# A minibinder interface with an Aestuariibaculum DUF3887 protein

The starting design is a 68-residue minibinder that lays its second strand along a strand of its target, a DUF3887 domain-containing protein from Aestuariibaculum. The binder's helix rests on the target's sheet, while its third and fourth strands meet the target's helices.

Target sequence: MKTVIQFICILLISATTSCQSKTDKKKTSEVNRIELAENLSRKLLEAQKSGSYYKLSESEATPTMINGLNEDLQKNAYSQIKSMFGDFEDLKFEALKIYPKNGTSYDIFRFKGTFEKSNEVEIRAVLDKEGKLSGFFVKPWNDKL

Starting design: MSEENKKYEYGEQNAQGFFPGKTEEEIKEFLEAMLDDVENYEVVKEYTAKDGGALLILRKKIRPLEEQ

Predicted starting complex, target first:
């Protein structure tokens, strides 16, 4: 039993490393970042919809986002969102844009949002290279083509 | 509400977002990078954060009205 487990672990590591390690690692990282951005965007909007303040954690966002997107700003932001689009209902990932800047990069996630008054809304979440929220936008959807 | 001279026809729905940065220049850089058609928007309202960044409310300019 111990010998069999040891061989299985070695084989799995070797197969992963030799066959698809580069492609799988890149794909897994991108999928994880999409899910991170989606979950955080949903949590933020659902909390604001419920009249709650979503306190961003140090694991979720940069210090500037944590301190800047405070309770008053979240309340003001959602008041404008609700006035323009109605209450948040759902979102779906549509695209990722990578923006390089001075030795770092930002991932700009575009989600198509469904709101009470409109299903043509874009929600943009920006993650830095460490996966921390660095910007958040809600705007009318534009195909950009 | 005052009757202002409108320079543009405006869209019915605004854009908004929090643009992080320690300085106005950094906030502007984020705005320009993250709003694909930034030249088609103008800032209507700004809520600056004490520790950096701003919540911006922007309205989309559709077309000029200077033909009158």
């Amino acid at each position: 039993m111990k010998t069999v487990i040891q061989f299985i672990c070695i084989l799995l590591i070797s197969a992963t490393t030799s066959c698809q390690s580069k492609t799988d690692k890149k794909k897994t990282s991108e999928v994880n970042r999409i899910e991170l951005a989606e979950n955080l965007s949903r949590k933020l909007l659902e909390a604001q919809k419920s009249g709650s303040y979503y306190k961003l954690s140090e694991s979720e966002a940069t210090p500037t986002m944590i301190n800047g997107l405070n309770e008053d700003l979240q309340k003001n932001a959602y008041s404008q969102i609700k006035s323009m689009f109605g209450d948040f209902e759902d979102l779906k990932f549509e695209a990722l844009k990578i923006y390089p800047k001075n030795g770092t990069s930002y991932d700009i996630f575009r989600f198509k949002g469904t709101f009470e008054k409109s299903n043509e809304v874009e929600i943009r979440a920006v993650l830095d290279k460490e996966g921390k929220l660095s910007g958040f936008f809600v705007k009318p959807w534009n195909d950009k083509l | 509400m005052s009757e202002e001279n409108k320079k543009y026809e405006y869209g019915e729905q605004n854009a908004q977002g929090f643009f992080p940065g320690k300085t106005e220049e950094e906030i502007k850089e984020f705005l320009e990078a993250m709003l694909d058609d930034v030249e088609n928007y103008e800032v209507v309202k700004e809520y600056t954060a004490k520790d950096g960044g701003a919540l911006l409310i922007l309205r989309k300019k559709i077309r000029p009205l200077e033909e009158q």

Backbone hydrogen bonds pair binder Gln16 and Phe18 with target Val138 and Phe136, respectively. All structures are model-generated, and the effects on binding are predicted from them rather than measured. Each step is compared with the baseline, the best design up to that point.

## The binder sheet and the target helices

With lysine in place of binder Ala49, the complex is predicted to form less readily. Ala49, on the third strand, sits against target Gly68, and the variant cannot be placed reliably on the target. A long, charged side chain probably fits poorly where a methyl group approaches the helix so closely. Alanine stays.

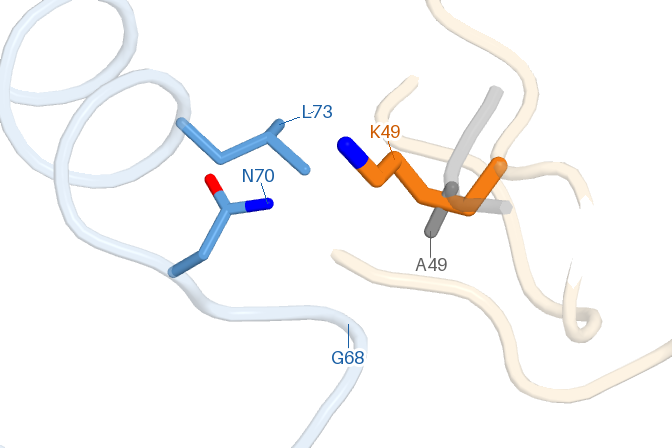
Lysine (orange) in place of binder Ala49 (gray), with target Gly68, Asn70 and Leu73 in blue. Dashes in these pictures mark polar contacts in a single prediction; the text counts only contacts that most of the models share.

In predicted binding, the variant with isoleucine in place of binder Leu55 is severely impaired. Leu55 reaches from the fourth strand to target Leu73, Asn76 and Ala77, and no dependable arrangement emerges after the replacement. The two side chains are equal in size, so shape appears to matter here, and leucine is kept.

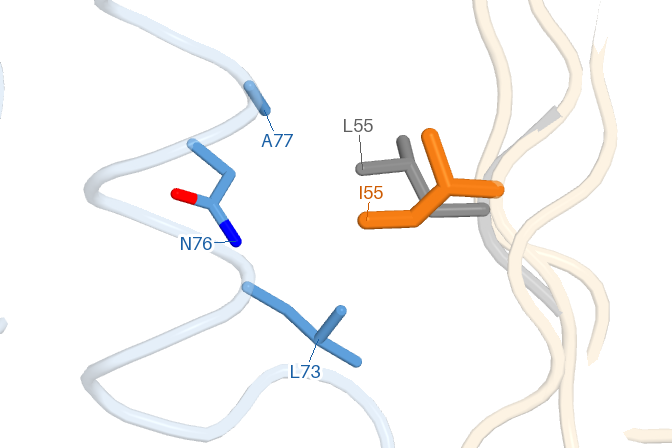
Isoleucine in place of binder Leu55, beside target Leu73, Asn76 and Ala77.

If a binder with aspartate in place of Asn14 and glutamate in place of Asp51 is tested, it should come out about level with the baseline. Position 14, on the pairing strand, still touches target Met84, and loop position 51 still touches target Asn67. Neither replacement is adopted at this step.

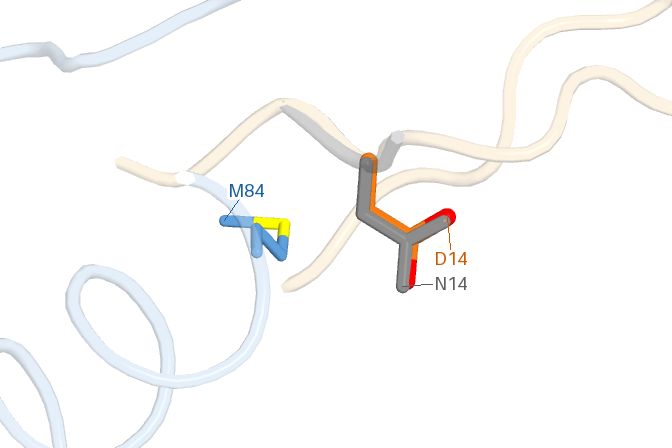
Aspartate in place of binder Asn14, beside target Met84.

## Polar and aromatic contacts around the paired strands

With glutamine in place of binder Phe30 and glutamate in place of Leu35, the complex is expected to form less readily. Phe30, in the helix, lies against target Tyr106, and Leu35, in the following loop, against target Lys139. The variant's position is uncertain. Loss of nonpolar surface is a plausible cause, but the two effects cannot be separated, and both replacements are dropped.

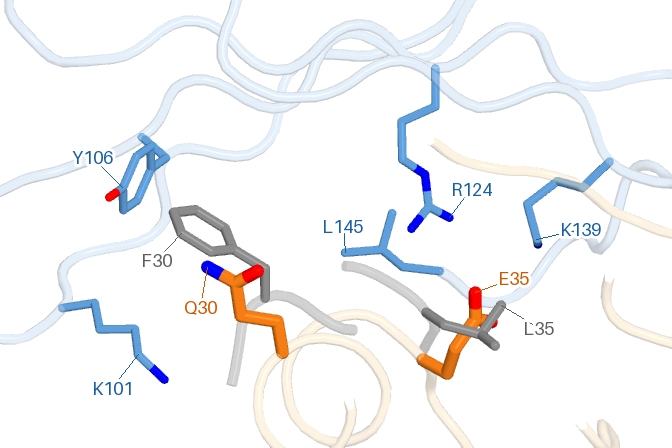
Glutamine and glutamate in place of binder Phe30 and Leu35, with target Lys101, Tyr106, Arg124, Lys139 and Leu145.

In modelled binding, the variant with isoleucine in place of binder Gln13 is greatly impaired. Gln13 rests on target Phe85 from the loop preceding the pairing strand. The variant gives no trustworthy complex, so its contacts cannot explain the size of the loss. The baseline stands.

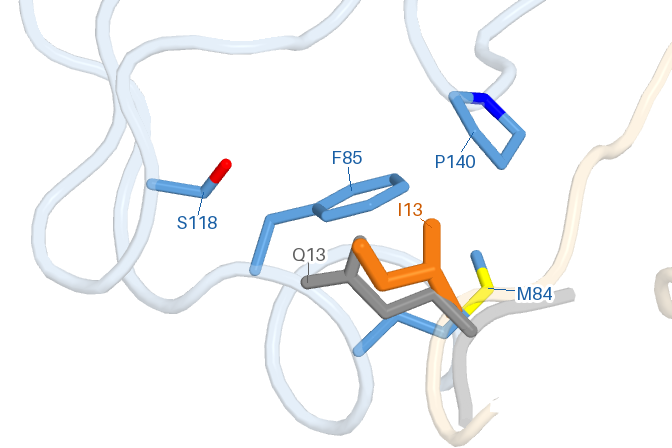
Isoleucine in place of binder Gln13, with target Met84, Phe85, Ser118 and Pro140.

If glycine in place of binder Asp36 is tested, it should fall behind the baseline. This loop aspartate forms salt bridges with target Lys97 and Arg124, and without it the binding mode is unresolved. Glycine removes the complementary charge and may also loosen the loop. Aspartate is retained.

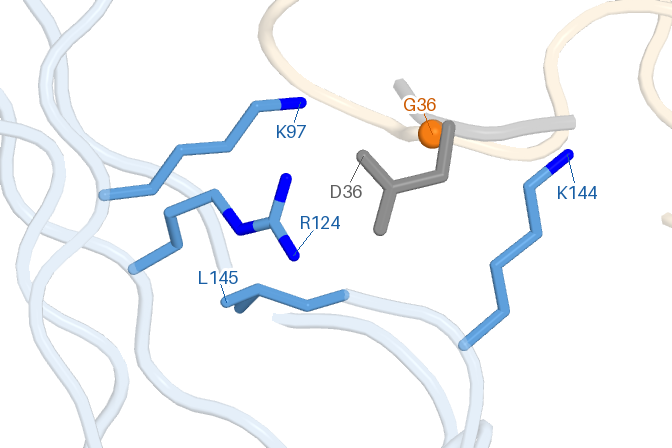
Glycine in place of binder Asp36, with target Lys97, Arg124, Lys144 and Leu145.

With tyrosine in place of binder Phe18, the complex is predicted to form less readily. The phenylalanine ring projects from the pairing strand among target Met65, Gly68, Leu69 and Leu73, whereas the variant has no well-defined placement. Burying a hydroxyl in this nonpolar pocket is probably costly, and phenylalanine stays.

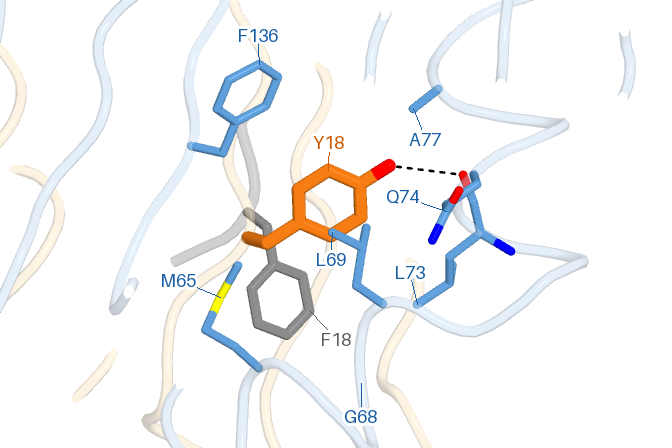
Tyrosine in place of binder Phe18, with target Met65, Gly68, Leu69, Leu73, Gln74, Ala77 and Phe136.

## The binder helix

In predicted binding, the variant with arginine in place of binder Glu24 is improved. Neither side chain makes lasting contact with the target, so the effect is presumably indirect, perhaps through the charge balance of this acidic helix. Elsewhere, binder Phe30 gains contact with target Tyr99, the Ala33 backbone hydrogen-bonds to target Lys97, and Asp51 trades packing against target Asn67 for a hydrogen bond. Binder Phe18 and Ala49 lose contact with target Leu73 and Gly68, respectively. Arg24 enters the baseline.

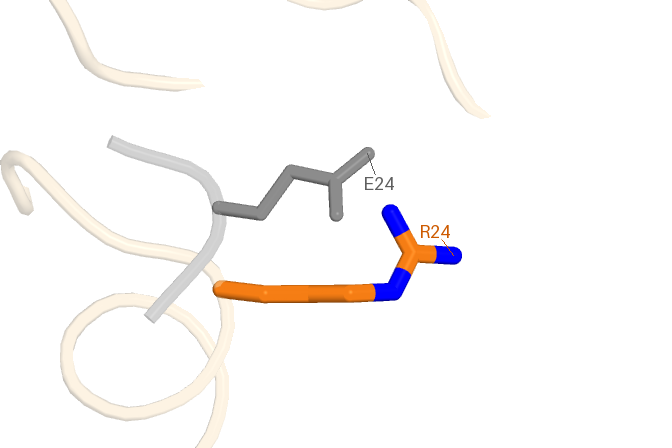
Arginine in place of binder Glu24, with no target residue near enough to be drawn.

If a binder with glutamine in place of Glu29, tyrosine in place of Phe30 and serine in place of Leu55 is tested, it should trail the baseline. Glu29 forms a salt bridge with target Lys101, Phe30 meets target Tyr99 and Tyr106, and Leu55 meets target Leu73. The variant cannot be positioned with confidence. The lost charge, the added ring hydroxyl or the small, polar serine could each contribute, and none is kept.

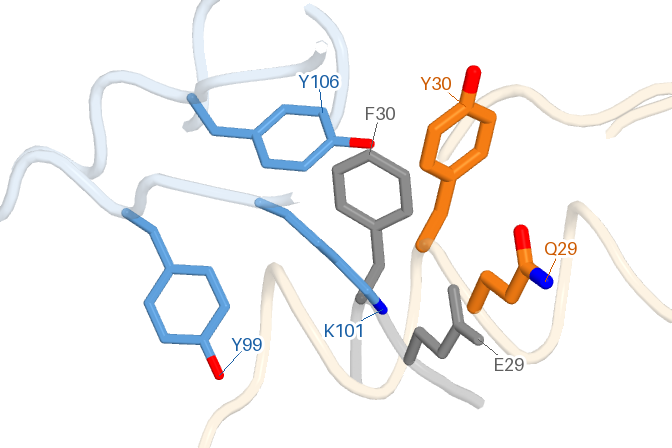
Glutamine and tyrosine in place of binder Glu29 and Phe30, with target Tyr99, Lys101 and Tyr106.

In computed binding, the variant with phenylalanine in place of binder Met34 is improved. At the end of the helix, methionine covers target Ile108, Val126 and Phe137, and its backbone hydrogen-bonds to target Arg124. Phenylalanine preserves these contacts and also reaches target Tyr106, suggesting that a ring suits this partly aromatic patch. Binder Asp37 gains a salt bridge with target Lys139 and contact with Leu145, and binder Tyr41 also meets that lysine, although the hydrogen bond from Asp51 to target Asn67 disappears. Phe34 is carried forward.

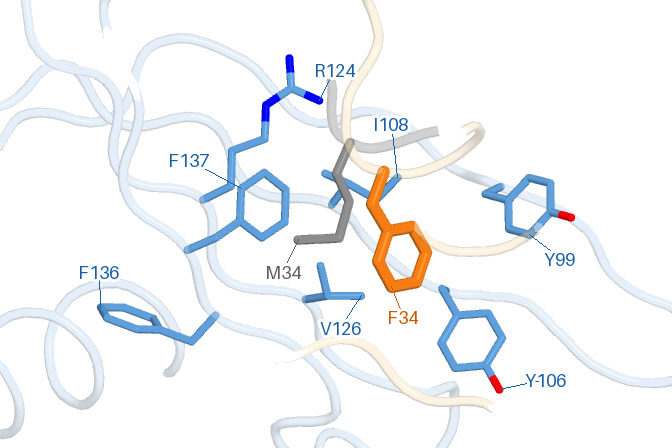
Phenylalanine in place of binder Met34, with target Tyr99, Tyr106, Ile108, Arg124, Val126, Phe136 and Phe137.

## The pairing strand

With tyrosine in place of binder Gly17, histidine in place of Asp51 and phenylalanine in place of Leu55, the complex is expected to form far less readily. Gly17 grazes target Phe136 and Phe137, Asp51 lightly brushes target Thr64 and Asn67, and Leu55 rests on target Leu73. No reliable complex results. Rings at positions 17 and 55 may crowd the interface, though no single replacement can be blamed. All are discarded.

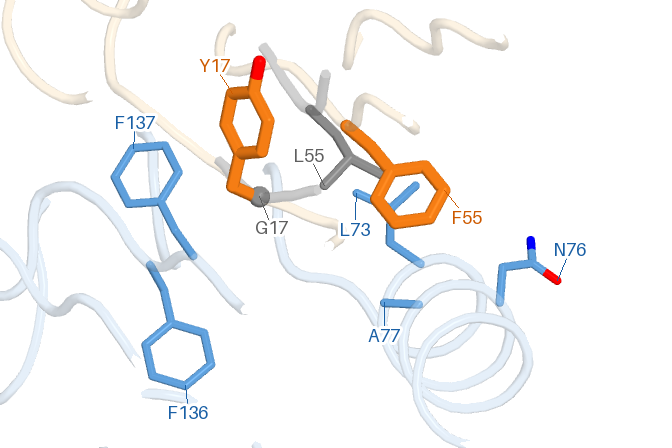
Tyrosine and phenylalanine in place of binder Gly17 and Leu55, with target Leu73, Asn76, Ala77, Phe136 and Phe137.

In predicted binding, the variant with leucine in place of binder Phe18 and threonine in place of Asn40 is impaired. Leucine keeps the backbone bond to target Phe136, but its side chain meets target Leu69 and Phe136 instead of Thr64, Met65 and Gly68. Loop position 40 loses its faint contact with target Asn142, and binder Gln13 and Phe30 part from target Phe85 and Tyr106, respectively. Leucine may underfill the pocket, although its effect is not isolated. The baseline is unchanged.

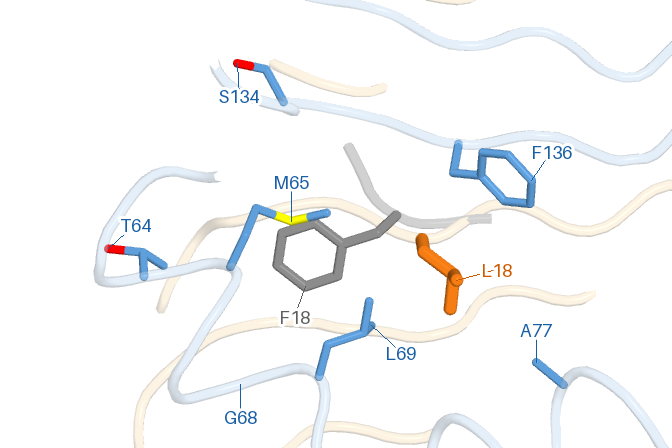
Leucine in place of binder Phe18, with target Thr64, Met65, Gly68, Leu69, Ala77, Ser134 and Phe136.

If a binder with aspartate in place of Asn14, leucine in place of Gln16 and valine in place of Phe19 is tested, it should come out far ahead of the baseline. Positions 14 and 19 remain against target Met84 and Phe137, respectively. Position 16 keeps its backbone bond to target Val138 and its contact with Ala77, while shifting from Ile81 to Gln80. Binder Leu31 and Leu35 now reach target Phe137, and binder Phe34 reaches target Gly135.

Leucine plausibly suits the largely nonpolar face of the target helix, while the smaller, strand-favoring valine may let neighboring side chains close around target Phe137. Asp14 appears earlier in a neutral pair, which hints that it matters less, but the gain belongs to the set. All three join the baseline.

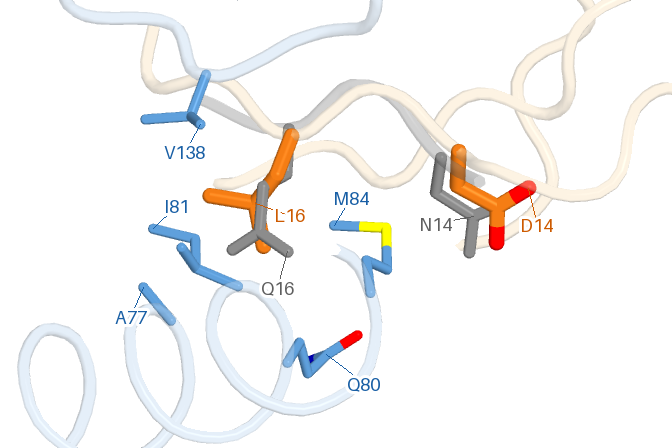
Aspartate and leucine in place of binder Asn14 and Gln16, with target Ala77, Gln80, Ile81, Met84 and Val138.

## The loop preceding the pairing strand

With isoleucine in place of binder Gln13 and leucine in place of Ile57, the complex is predicted to form about as readily. Position 13 leaves target Phe85 and only skims Met84, while position 57, on the fourth strand, stays against target Gln80. Binder Asp14 moves from target Met84 to Pro140, and binder Glu29 loses target Lys101. The earlier heavy penalty for Ile13 thus seems to depend on the surrounding sequence. Neither replacement is retained.

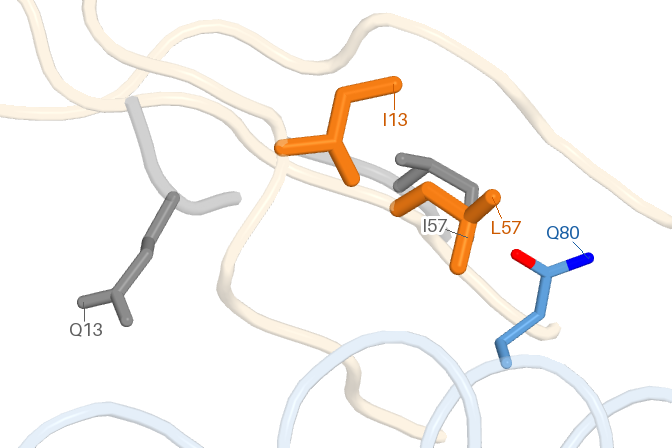
Isoleucine and leucine in place of binder Gln13 and Ile57, with target Gln80 and the old binder superimposed on the new pose.

In modelled binding, the variant with phenylalanine in place of binder Gln13 is essentially unchanged. The ring keeps the contact with target Phe85 and adds Met84, so extra nonpolar contact here apparently offers little. The baseline stands.

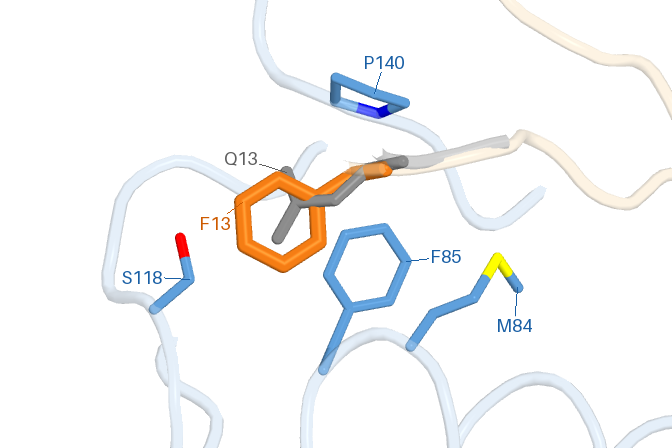
Phenylalanine in place of binder Gln13, with target Met84, Phe85, Ser118 and Pro140.

With proline in place of binder Gln13 and methionine in place of Phe34, the complex is expected to form more readily. Proline gives up target Phe85 and only grazes Met84. Methionine retains the ring's contacts with target Tyr106, Val126, Gly135 and Phe137, keeps the backbone bond to Arg124, and adds Ser134. Binder Asp14 shifts from target Met84 to Pro140, and binder Phe18 and Pro20 gain target Leu73 and Thr64, respectively. Binder Leu16 loses target Ala77, and Glu29 loses target Lys101.

Proline may stiffen the entry to the strand. Because phenylalanine outperforms methionine in an earlier background, this paired step does not establish methionine as the better residue. Both replacements are kept.

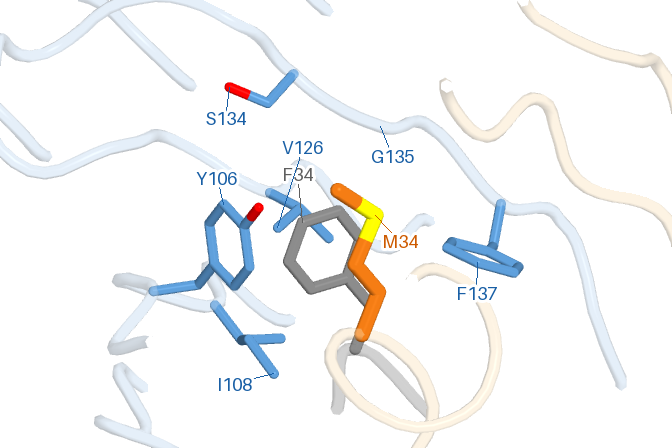
Methionine in place of binder Phe34, with target Tyr106, Ile108, Val126, Ser134, Gly135 and Phe137.

## The interface as a whole

The best design carries Pro13, Asp14, Leu16, Val19 and Arg24, with position 34 back at its original methionine. It is predicted to bind far better than the starting design, and its interface is modelled with confidence.

Final design: MSEENKKYEYGEPDALGFVPGKTREEIKEFLEAMLDDVENYEVVKEYTAKDGGALLILRKKIRPLEEQ

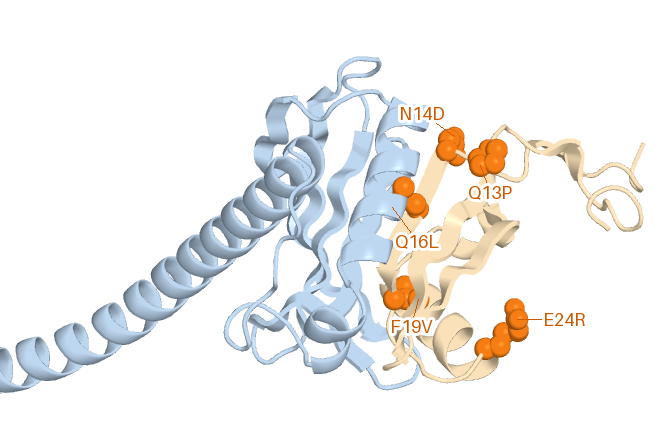
The final complex, with the target in pale blue, the binder in pale orange and side chains that differ from the start as orange spheres.

The predictions favor a binder strand that pairs with target Phe136 and Val138 and sets Phe18 into the nonpolar pocket by target Met65 and Leu69. Along that strand, they favor nonpolar Leu16 and compact Val19 in combination with Asp14. Over the target's sheet, they favor a large hydrophobic residue at binder position 34, followed by an acidic loop in which Asp36 faces target Lys97 and Arg124 and Asp37 faces target Lys139. Against the target's helices, small Ala49 and the particular shape of Leu55 are preferred. Arg24 appears to help indirectly, and binder position 13 depends on context more than on added contact.

The replacements predicted to be harmful on their own are tyrosine at binder position 18, glycine at 36, lysine at 49, isoleucine at 55 and, in the starting background, isoleucine at 13. Bulk at position 17, leucine at 18 and more polar residues at 30, 35 and 55 also look best avoided, although that evidence comes only from combined replacements.